Target sequence: MTTFDRIKKLADEHKISIAELERKLEFGNGIIRRWDKQNPASDKIVKVANFFDVTTDYLLGREADNKELTENDLSVLFRLNTDGLSEDKKKKVKEEMTRFMKYVIEDLKDDD

Starting nanobody: EVQLVESGGGLVQAGGSLRLSCVASGITLHRRFLAWYRQPPGNERDWVATITRKFTHYADSVKGRFTVSRDNAKNTLYLQMNSLEPEDTATYYCWDFRSFIWGQGTLVTVSS

In silico complex, binder last:
């Protein structure tokens, strides 16, 4: 499967066309179609991954069938979003996000 | 561009109900980790409720009265608020963990 094929599958599951996806992401017409044969630009593949809440590794075919973010992926996102904050804002955000991460971990570990 | 737009706020008497909506663009809400927060006048923003892939969680002050849910077809997060009290008066915000994006808020005023 190509990166285009994986994105087409996700778009179909969400009942949107590739053209609609391109408009929602403010891409030029036909950009995503090129990924049938070309490597996507890093900034664009990240936007698609964020839109569908999947990993870039899944879209690029580097990860077999696991399209969902792991606990580690979410911890990295938390750190990236908090490292640039002022210290007082960082402390408050960290407290709120620590609570949130507990709920995320609970969700990801529940196989019942 | 990722945007979250809250609506459904208004003036309601104590004991009444409201349903808030949060419509997303630039992302799908399907299986995302999302939250509702509120900011009472003159106070800091407080956590209200969280929805993960499998679970929902609520602050003690709203448990049993508020219900968070999502509608994938409408790409919308909801907060159903029942048995409203004057202490529930606040601007309500939805939030997406992965994007670290807040909406502009919708004001709820509960009169006695």
């Amino acid at each position: 499967m190509t990166t285009f094929d994986r994105i087409k599958k996700l778009a179909d599951e969400h009942k949107i066309s590739i053209a609609e996806l391109e408009r929602k992401l403010e891409f030029g017409n036909g950009i995503i179609r090129r990924w049938d044969k070309q490597n996507p630009a890093s900034d664009k593949i990240v936007k698609v991954a964020n839109f569908f809440d999947v990993t870039t590794d899944y879209l690029l075919g580097r990860e077999a069938d696991n399209k969902e973010l792991t606990e580690n992926d979410l911890s990295v996102l938390f750190r990236l979003n908090t490292d640039g904050l002022s210290e007082d804002k960082k402390k408050k955000v960290k407290e709120e996000m620590t609570r949130f991460m507990k709920y995320v971990i609970e969700d990801l570990k529940d196989d019942d | 561009e990722v945007q979250l737009v809250e609506s459904g706020g208004g003036l309601v008497q104590a004991g009444g109900s409201l349903r808030l909506s949060c419509v997303a663009s630039g992302i799908t809400l399907h299986r995302r980790f999302l939250a509702w927060y509120r900011q009472p006048p003159g106070n800091e923003r407080d956590w209200v409720a969280t929805i993960t892939r499998k679970f929902t969680h609520y602050a003690d002050s709203v448990k049993g009265r508020f219900t968070v849910s999502r509608d994938n077809a409408k790409n919308t997060l909801y907060l159903q608020m029942n048995s409203l009290e004057p202490e529930d008066t606040a601007t309500y915000y939805c939030w997406d963990f992965r994007s670290f994006i807040w909406g502009q808020g919708t004001l709820v005023t509960v009169s006695s």

The target is a helix-turn-helix transcriptional regulator from Carnobacterium, possibly just one domain of it. The site is largely helical. Target residues Leu74, Phe78, Met97, Phe100 and Met101 form a hydrophobic patch that meets the nanobody's CDR3. Nearby, Asn50, Phe51 and Asp53 meet CDR1 or CDR3, while the acidic Glu68, Asp107 and Asp110 face CDR2.

Every structure and binding outcome here comes from prediction, with nothing measured in the lab. Residues are numbered sequentially along each chain, not by an antibody scheme. Each mutant is compared with the parent sequence, meaning the best design up to that point.

## Mutant 1: positions 31 and 100

What happens if the nanobody's Arg31 goes to Gly and its Phe100 to Trp?

Prediction: A large loss, with no reliable binding pose. In the parent, Arg31 in CDR1 forms a salt bridge with target Glu68, and Phe100 in CDR3 rests against target Phe78, Asn81, Thr82, Val93 and Met97. Glycine removes the charge and loosens the backbone, while tryptophan adds bulk. This pair alone cannot tell us which matters, and neither is kept.

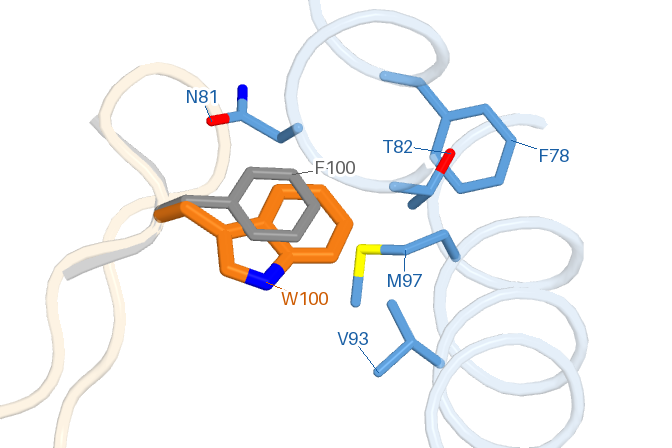
Phe100 to Trp, laid onto the parent's pose near target Phe78, Asn81 and Met97, with the old side chain gray, the new one orange and target residues blue. Only one of the repeated predictions is pictured each time, with dashes for its possible hydrogen bonds; the discussion ignores those that don't recur across predictions.

## Mutant 2: position 97

How does Phe97 to Tyr in CDR3 fare?

Prediction: The mutant is predicted to bind worse. Phe97 sits among target Leu74, Met97, Phe100 and Met101, whereas tyrosine keeps only the contact with Phe100. Its hydroxyl is probably hard to accommodate in such oily surroundings. Phe97 stays.

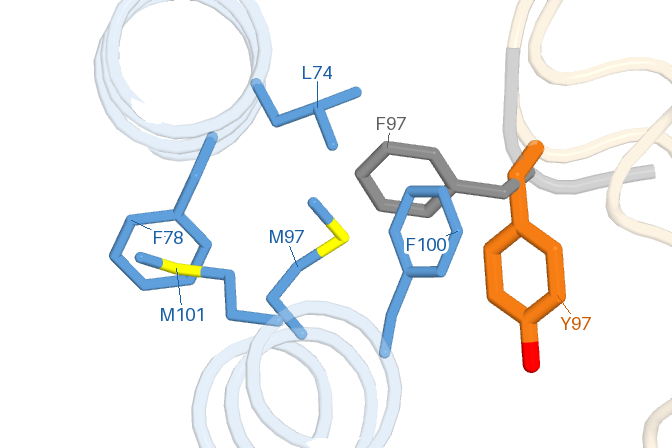
Phe97 to Tyr, with target Leu74, Met97, Phe100 and Met101.

## Mutant 3: position 100

What does the nanobody's Phe100 to Trp do by itself?

Prediction: It is expected to enhance affinity, and it joins the parent sequence. Tryptophan still lies against target Phe78, Asn81 and Met97, though it no longer reaches Thr82 or Val93. It gains no partners, so the contacts don't explain the result, but the broader ring may cover this surface better. This also points to Arg31 to Gly as the likely problem in mutant 1.

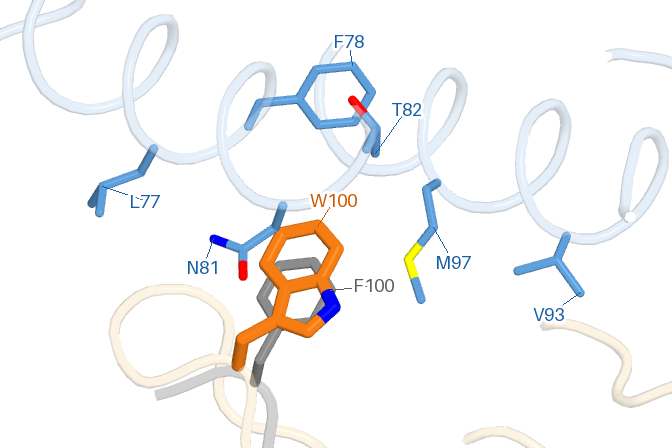
Phe100 to Trp, with target Phe78, Asn81, Thr82, Val93 and Met97.

## Mutant 4: position 55

What about Phe55 to Arg in CDR2?

Prediction: A predicted gain. Phenylalanine lies against target Asp107 and Asp110 with nothing to offer their charges. Arginine forms a salt bridge with Asp110, which seems to outweigh the hydrogen bond that neighboring Lys54 loses to the backbone of target Asp107. Arg55 is carried forward.

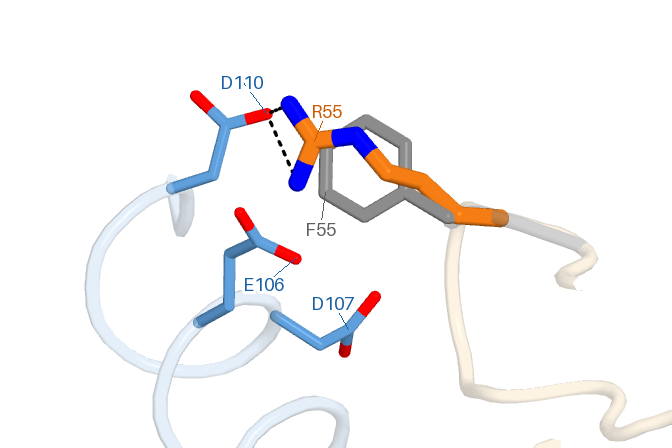
Phe55 to Arg, with target Glu106, Asp107 and Asp110.

## Mutant 5: position 98

What is the effect of Arg98 to Asn in CDR3?

Prediction: This mutant is predicted to bind far worse, and no dependable pose emerges. Arg98 forms a salt bridge with target Asp53, touches Leu69, and hydrogen-bonds to Asn50 and the backbones of Ala49 and Val54. Asparagine is short and neutral, so it probably cannot span that network. The parent keeps Arg98.

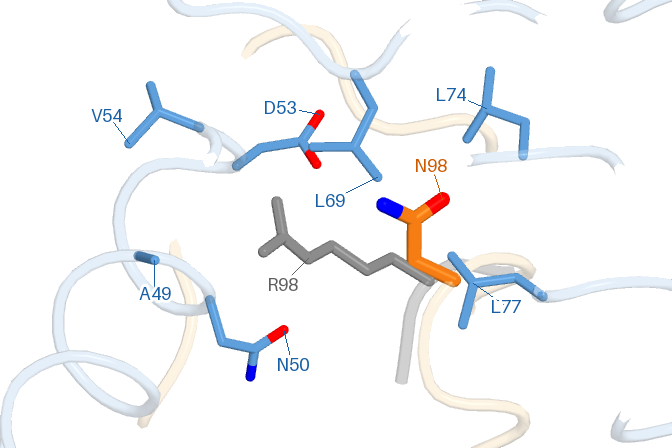
Arg98 to Asn, laid onto the parent's pose near target Ala49, Asn50, Asp53 and Val54.

## Mutant 6: position 97

How does the nanobody respond to Phe97 to Leu?

Prediction: Affinity is expected to drop sharply. Leucine keeps target Leu74 and Phe100 and picks up Met97, but loses Phe78 and Met101. The nanobody's Phe33 also comes away from target Leu74 and Phe100. A smaller side chain apparently disturbs the packing of the whole cluster, and the mutation is dropped.

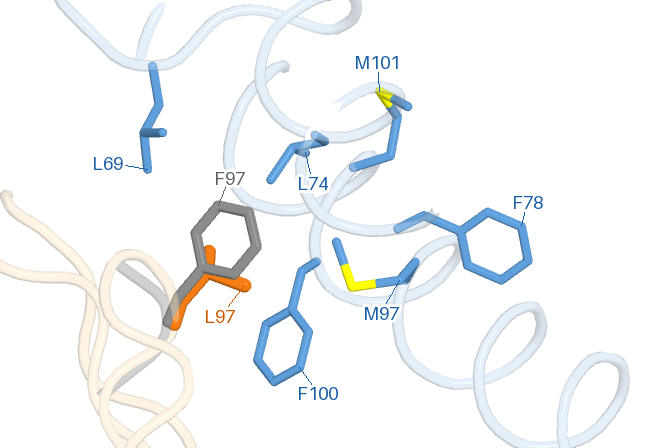
Phe97 to Leu, with target Leu74, Phe78, Met97, Phe100 and Met101.

## Mutant 7: position 27

What follows from Ile27 to Val in CDR1?

Prediction: A predicted loss, so Ile27 remains. Valine is one carbon smaller, yet it keeps the contact with target Asn50 and adds one with Phe51. Far away, the nanobody's Lys54 trades a hydrogen bond to the backbone of target Asp110 for contact with Asp111. These shifts offer no clear explanation.

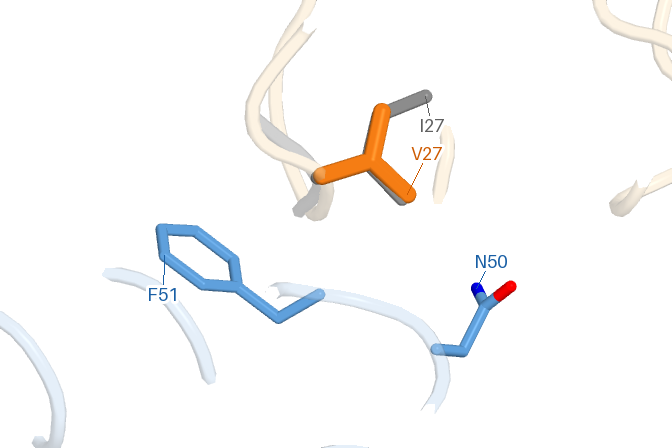
Ile27 to Val, with target Asn50 and Phe51.

## Mutant 8: position 53

What does Arg53 to Tyr do in CDR2?

Prediction: The mutant is predicted to bind much worse, with no trustworthy pose. Arg53 lies along target Glu68 and forms a salt bridge with it, while its backbone hydrogen-bonds to target Asp107. A rigid, neutral ring cannot replace that charge pairing, which may be why it fares badly. Arg53 stays.

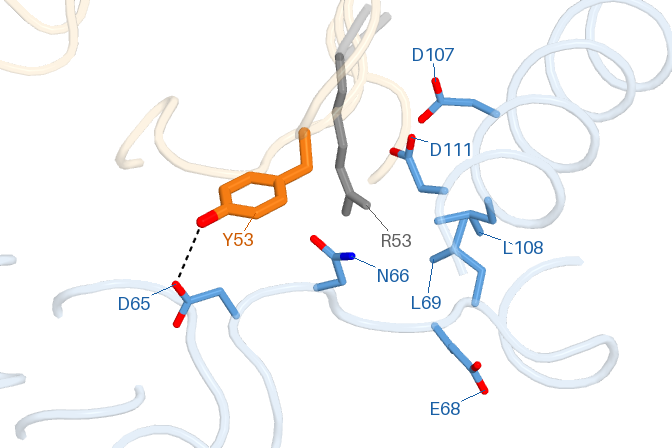
Arg53 to Tyr, with target Glu68, Leu69 and Asp107.

## Mutant 9: positions 32 and 54

What if Arg32 to Tyr is combined with Lys54 to Thr?

Prediction: A large predicted loss, and the pose becomes uncertain. Arg32 in CDR1 hydrogen-bonds to target Asn50 and Phe51 and rests against Asp53. Lys54 in CDR2 hydrogen-bonds to target Asp107 and Asp110 and forms a salt bridge with Asp111. Removing two positive charges beside acidic residues is a plausible cause, though their shares can't be separated. Both mutations are discarded.

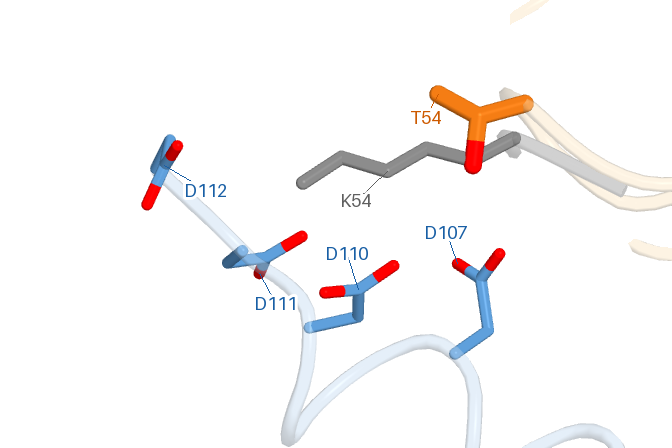
Lys54 to Thr, laid onto the parent's pose near target Asp107, Asp110 and Asp111.

## Mutant 10: positions 28 and 50

How do Thr28 to Lys and Thr50 to Gly fare together?

Prediction: The pair is expected to reduce affinity greatly, leaving no convincing pose. Thr28 in CDR1 touches target His14 and Phe51, with a backbone hydrogen bond to the latter. Thr50 in CDR2 sits against target Phe100. Lysine brings a charge to a largely nonpolar spot and glycine may leave a gap, so either could be responsible. The parent is unchanged.

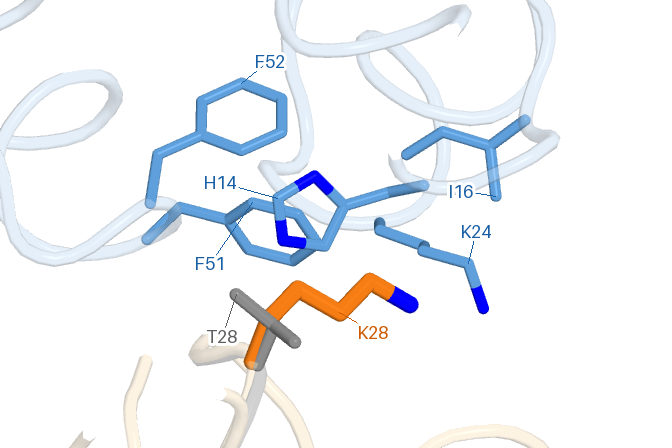
Thr28 to Lys, laid onto the parent's pose near target His14, Ile16, Phe51 and Phe52.

## Mutant 11: position 53

What happens with Arg53 to Lys in the nanobody?

Prediction: It is predicted to bind worse, though the loss is smaller than with tyrosine. Lysine preserves the salt bridge with target Glu68, but loses the close packing against it and the backbone hydrogen bond to target Asp107. Charge seems to be only part of the job, with arginine's reach and flat tip supplying the rest. Arg53 is retained.

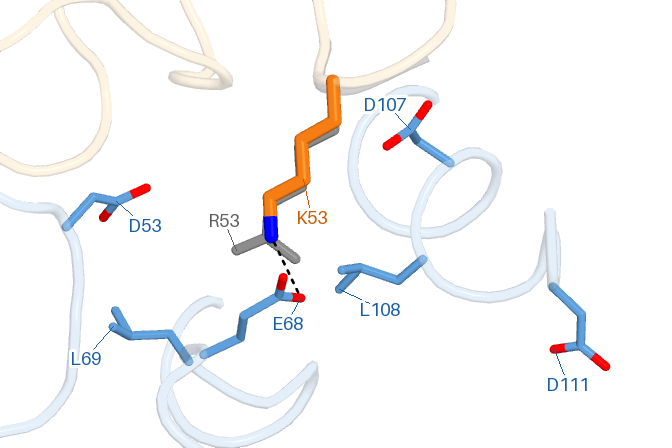
Arg53 to Lys, with target Glu68, Leu69 and Asp107.

## Mutant 12: position 99

What is the result of Ser99 to Asn in CDR3?

Prediction: Binding is predicted to improve, and Asn99 enters the parent sequence. Both side chains hydrogen-bond to target Asn50, and the nanobody's Lys54 actually loses its bond to the backbone of target Asp110. The contacts therefore don't account for the gain, although the longer amide may meet Asn50 at a better angle.

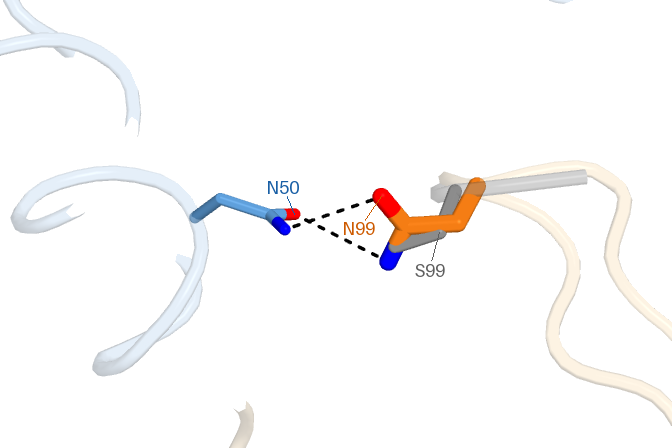
Ser99 to Asn, with target Asn50.

## Mutant 13: position 97

What comes of the nanobody's Phe97 to Ile?

Prediction: A large predicted loss, so Phe97 stays. In this parent the ring touches target Leu74, Leu77, Phe78, Phe100 and Met101, and isoleucine reaches only Leu74 and Phe100. The nanobody's Arg31 also loses its salt bridge with target Glu68. As with leucine, hydrophobicity without the ring's size and shape appears insufficient.

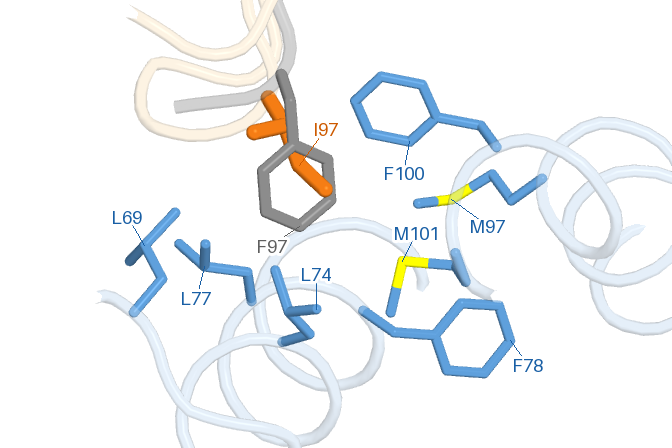
Phe97 to Ile, with target Leu74, Leu77, Phe78, Phe100 and Met101.

## Mutant 14: position 53

How does Arg53 to Trp in CDR2 compare with the parent?

Prediction: It is expected to reduce affinity severely, with no well-defined pose. Arg53 here pairs with target Glu68 and hydrogen-bonds to Asp107 and the backbone of Leu69. Tryptophan, like tyrosine, brings bulk without charge, which probably suits this acidic spot poorly. It is not kept.

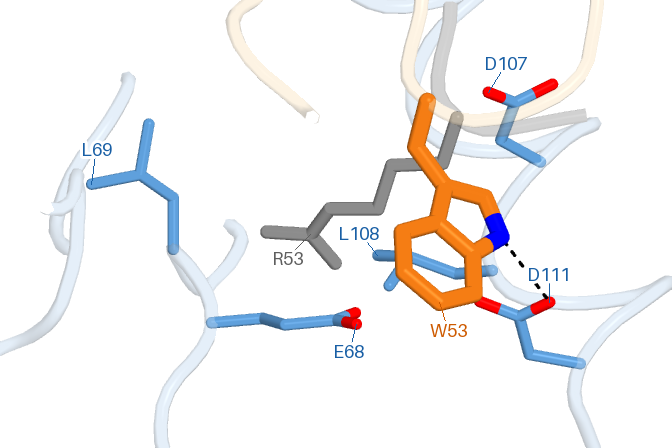
Arg53 to Trp, with target Glu68, Leu69 and Asp107.

## Mutant 15: positions 28 and 55

What do the nanobody's Thr28 to Leu and Arg55 to His do together?

Prediction: The mutant is predicted to bind better, and both mutations are carried forward. Leu28 keeps threonine's contacts with target His14 and Phe51, including the backbone-to-backbone hydrogen bond, and extends to the hydrophobic Ile16 and Phe52. His55 gives up the salt bridge with target Asp110 but hydrogen-bonds to both Asp107 and Asp110. Elsewhere, the nanobody's Arg32 loses some hydrogen bonding to target Asn50 and Phe51. Both new residues look well matched to their surroundings, but neither can be credited alone.

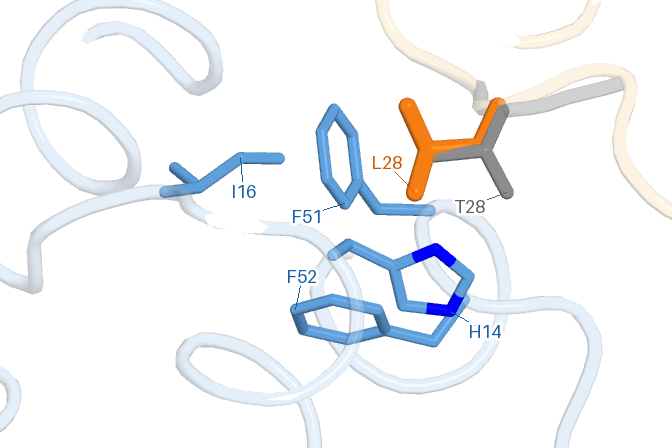
Thr28 to Leu, with target His14, Ile16, Phe51 and Phe52.

## Mutant 16: position 99

What does Asn99 to Met change in CDR3?

Prediction: Binding is predicted to be much weaker. Methionine still touches target Asn50 but loses the hydrogen bond that serine and asparagine both make, suggesting that this position needs a polar partner. Asn99 stays.

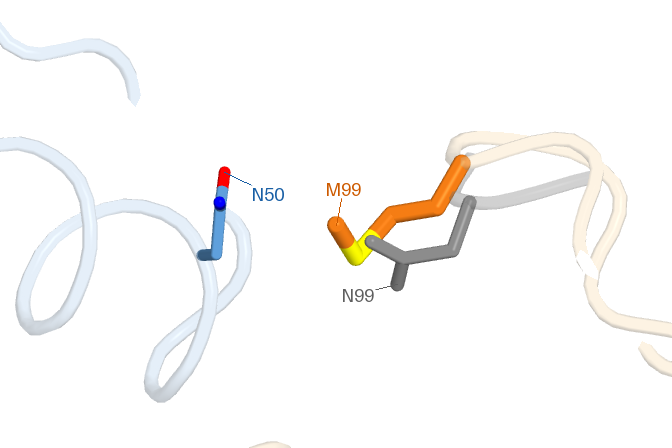
Asn99 to Met, with target Asn50.

## What the target favors

The best design overall is mutant 15, which carries Thr28 to Leu, Phe55 to His, Ser99 to Asn and Phe100 to Trp. It is predicted to bind far better than the starting nanobody, and its interface is modelled with confidence.

Final sequence: EVQLVESGGGLVQAGGSLRLSCVASGILLHRRFLAWYRQPPGNERDWVATITRKHTHYADSVKGRFTVSRDNAKNTLYLQMNSLEPEDTATYYCWDFRNWIWGQGTLVTVSS

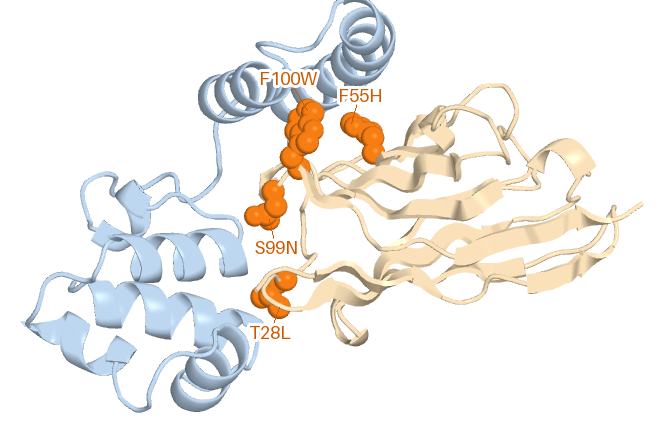
The final complex, with the target pale blue, the nanobody pale orange and side chains that differ from the start as orange spheres.

Against the target's hydrophobic patch, the predictions favor aromatic rings in CDR3: phenylalanine at 97 and tryptophan at 100. In CDR1 they favor isoleucine over valine at 27. Leucine at 28 reaches target Ile16 and Phe52, though its predicted benefit is seen only together with His55.

Around that patch, they favor specific polar partners. Nanobody Arg53 pairs with target Glu68, as does Arg31, and Arg98 ties target Asp53 to the surrounding backbone. Position 99 does best with asparagine bonding to target Asn50, and position 55 with a side chain that can engage target Asp110, such as arginine or, alongside Leu28, histidine.

The changes to avoid, by these predictions, are a hydroxyl or a smaller aliphatic side chain at 97, a nonpolar residue at 99, and removing positive charges that face the target's acidic residues unless other polar contacts take their place. At 53, even lysine is predicted to fall short of arginine.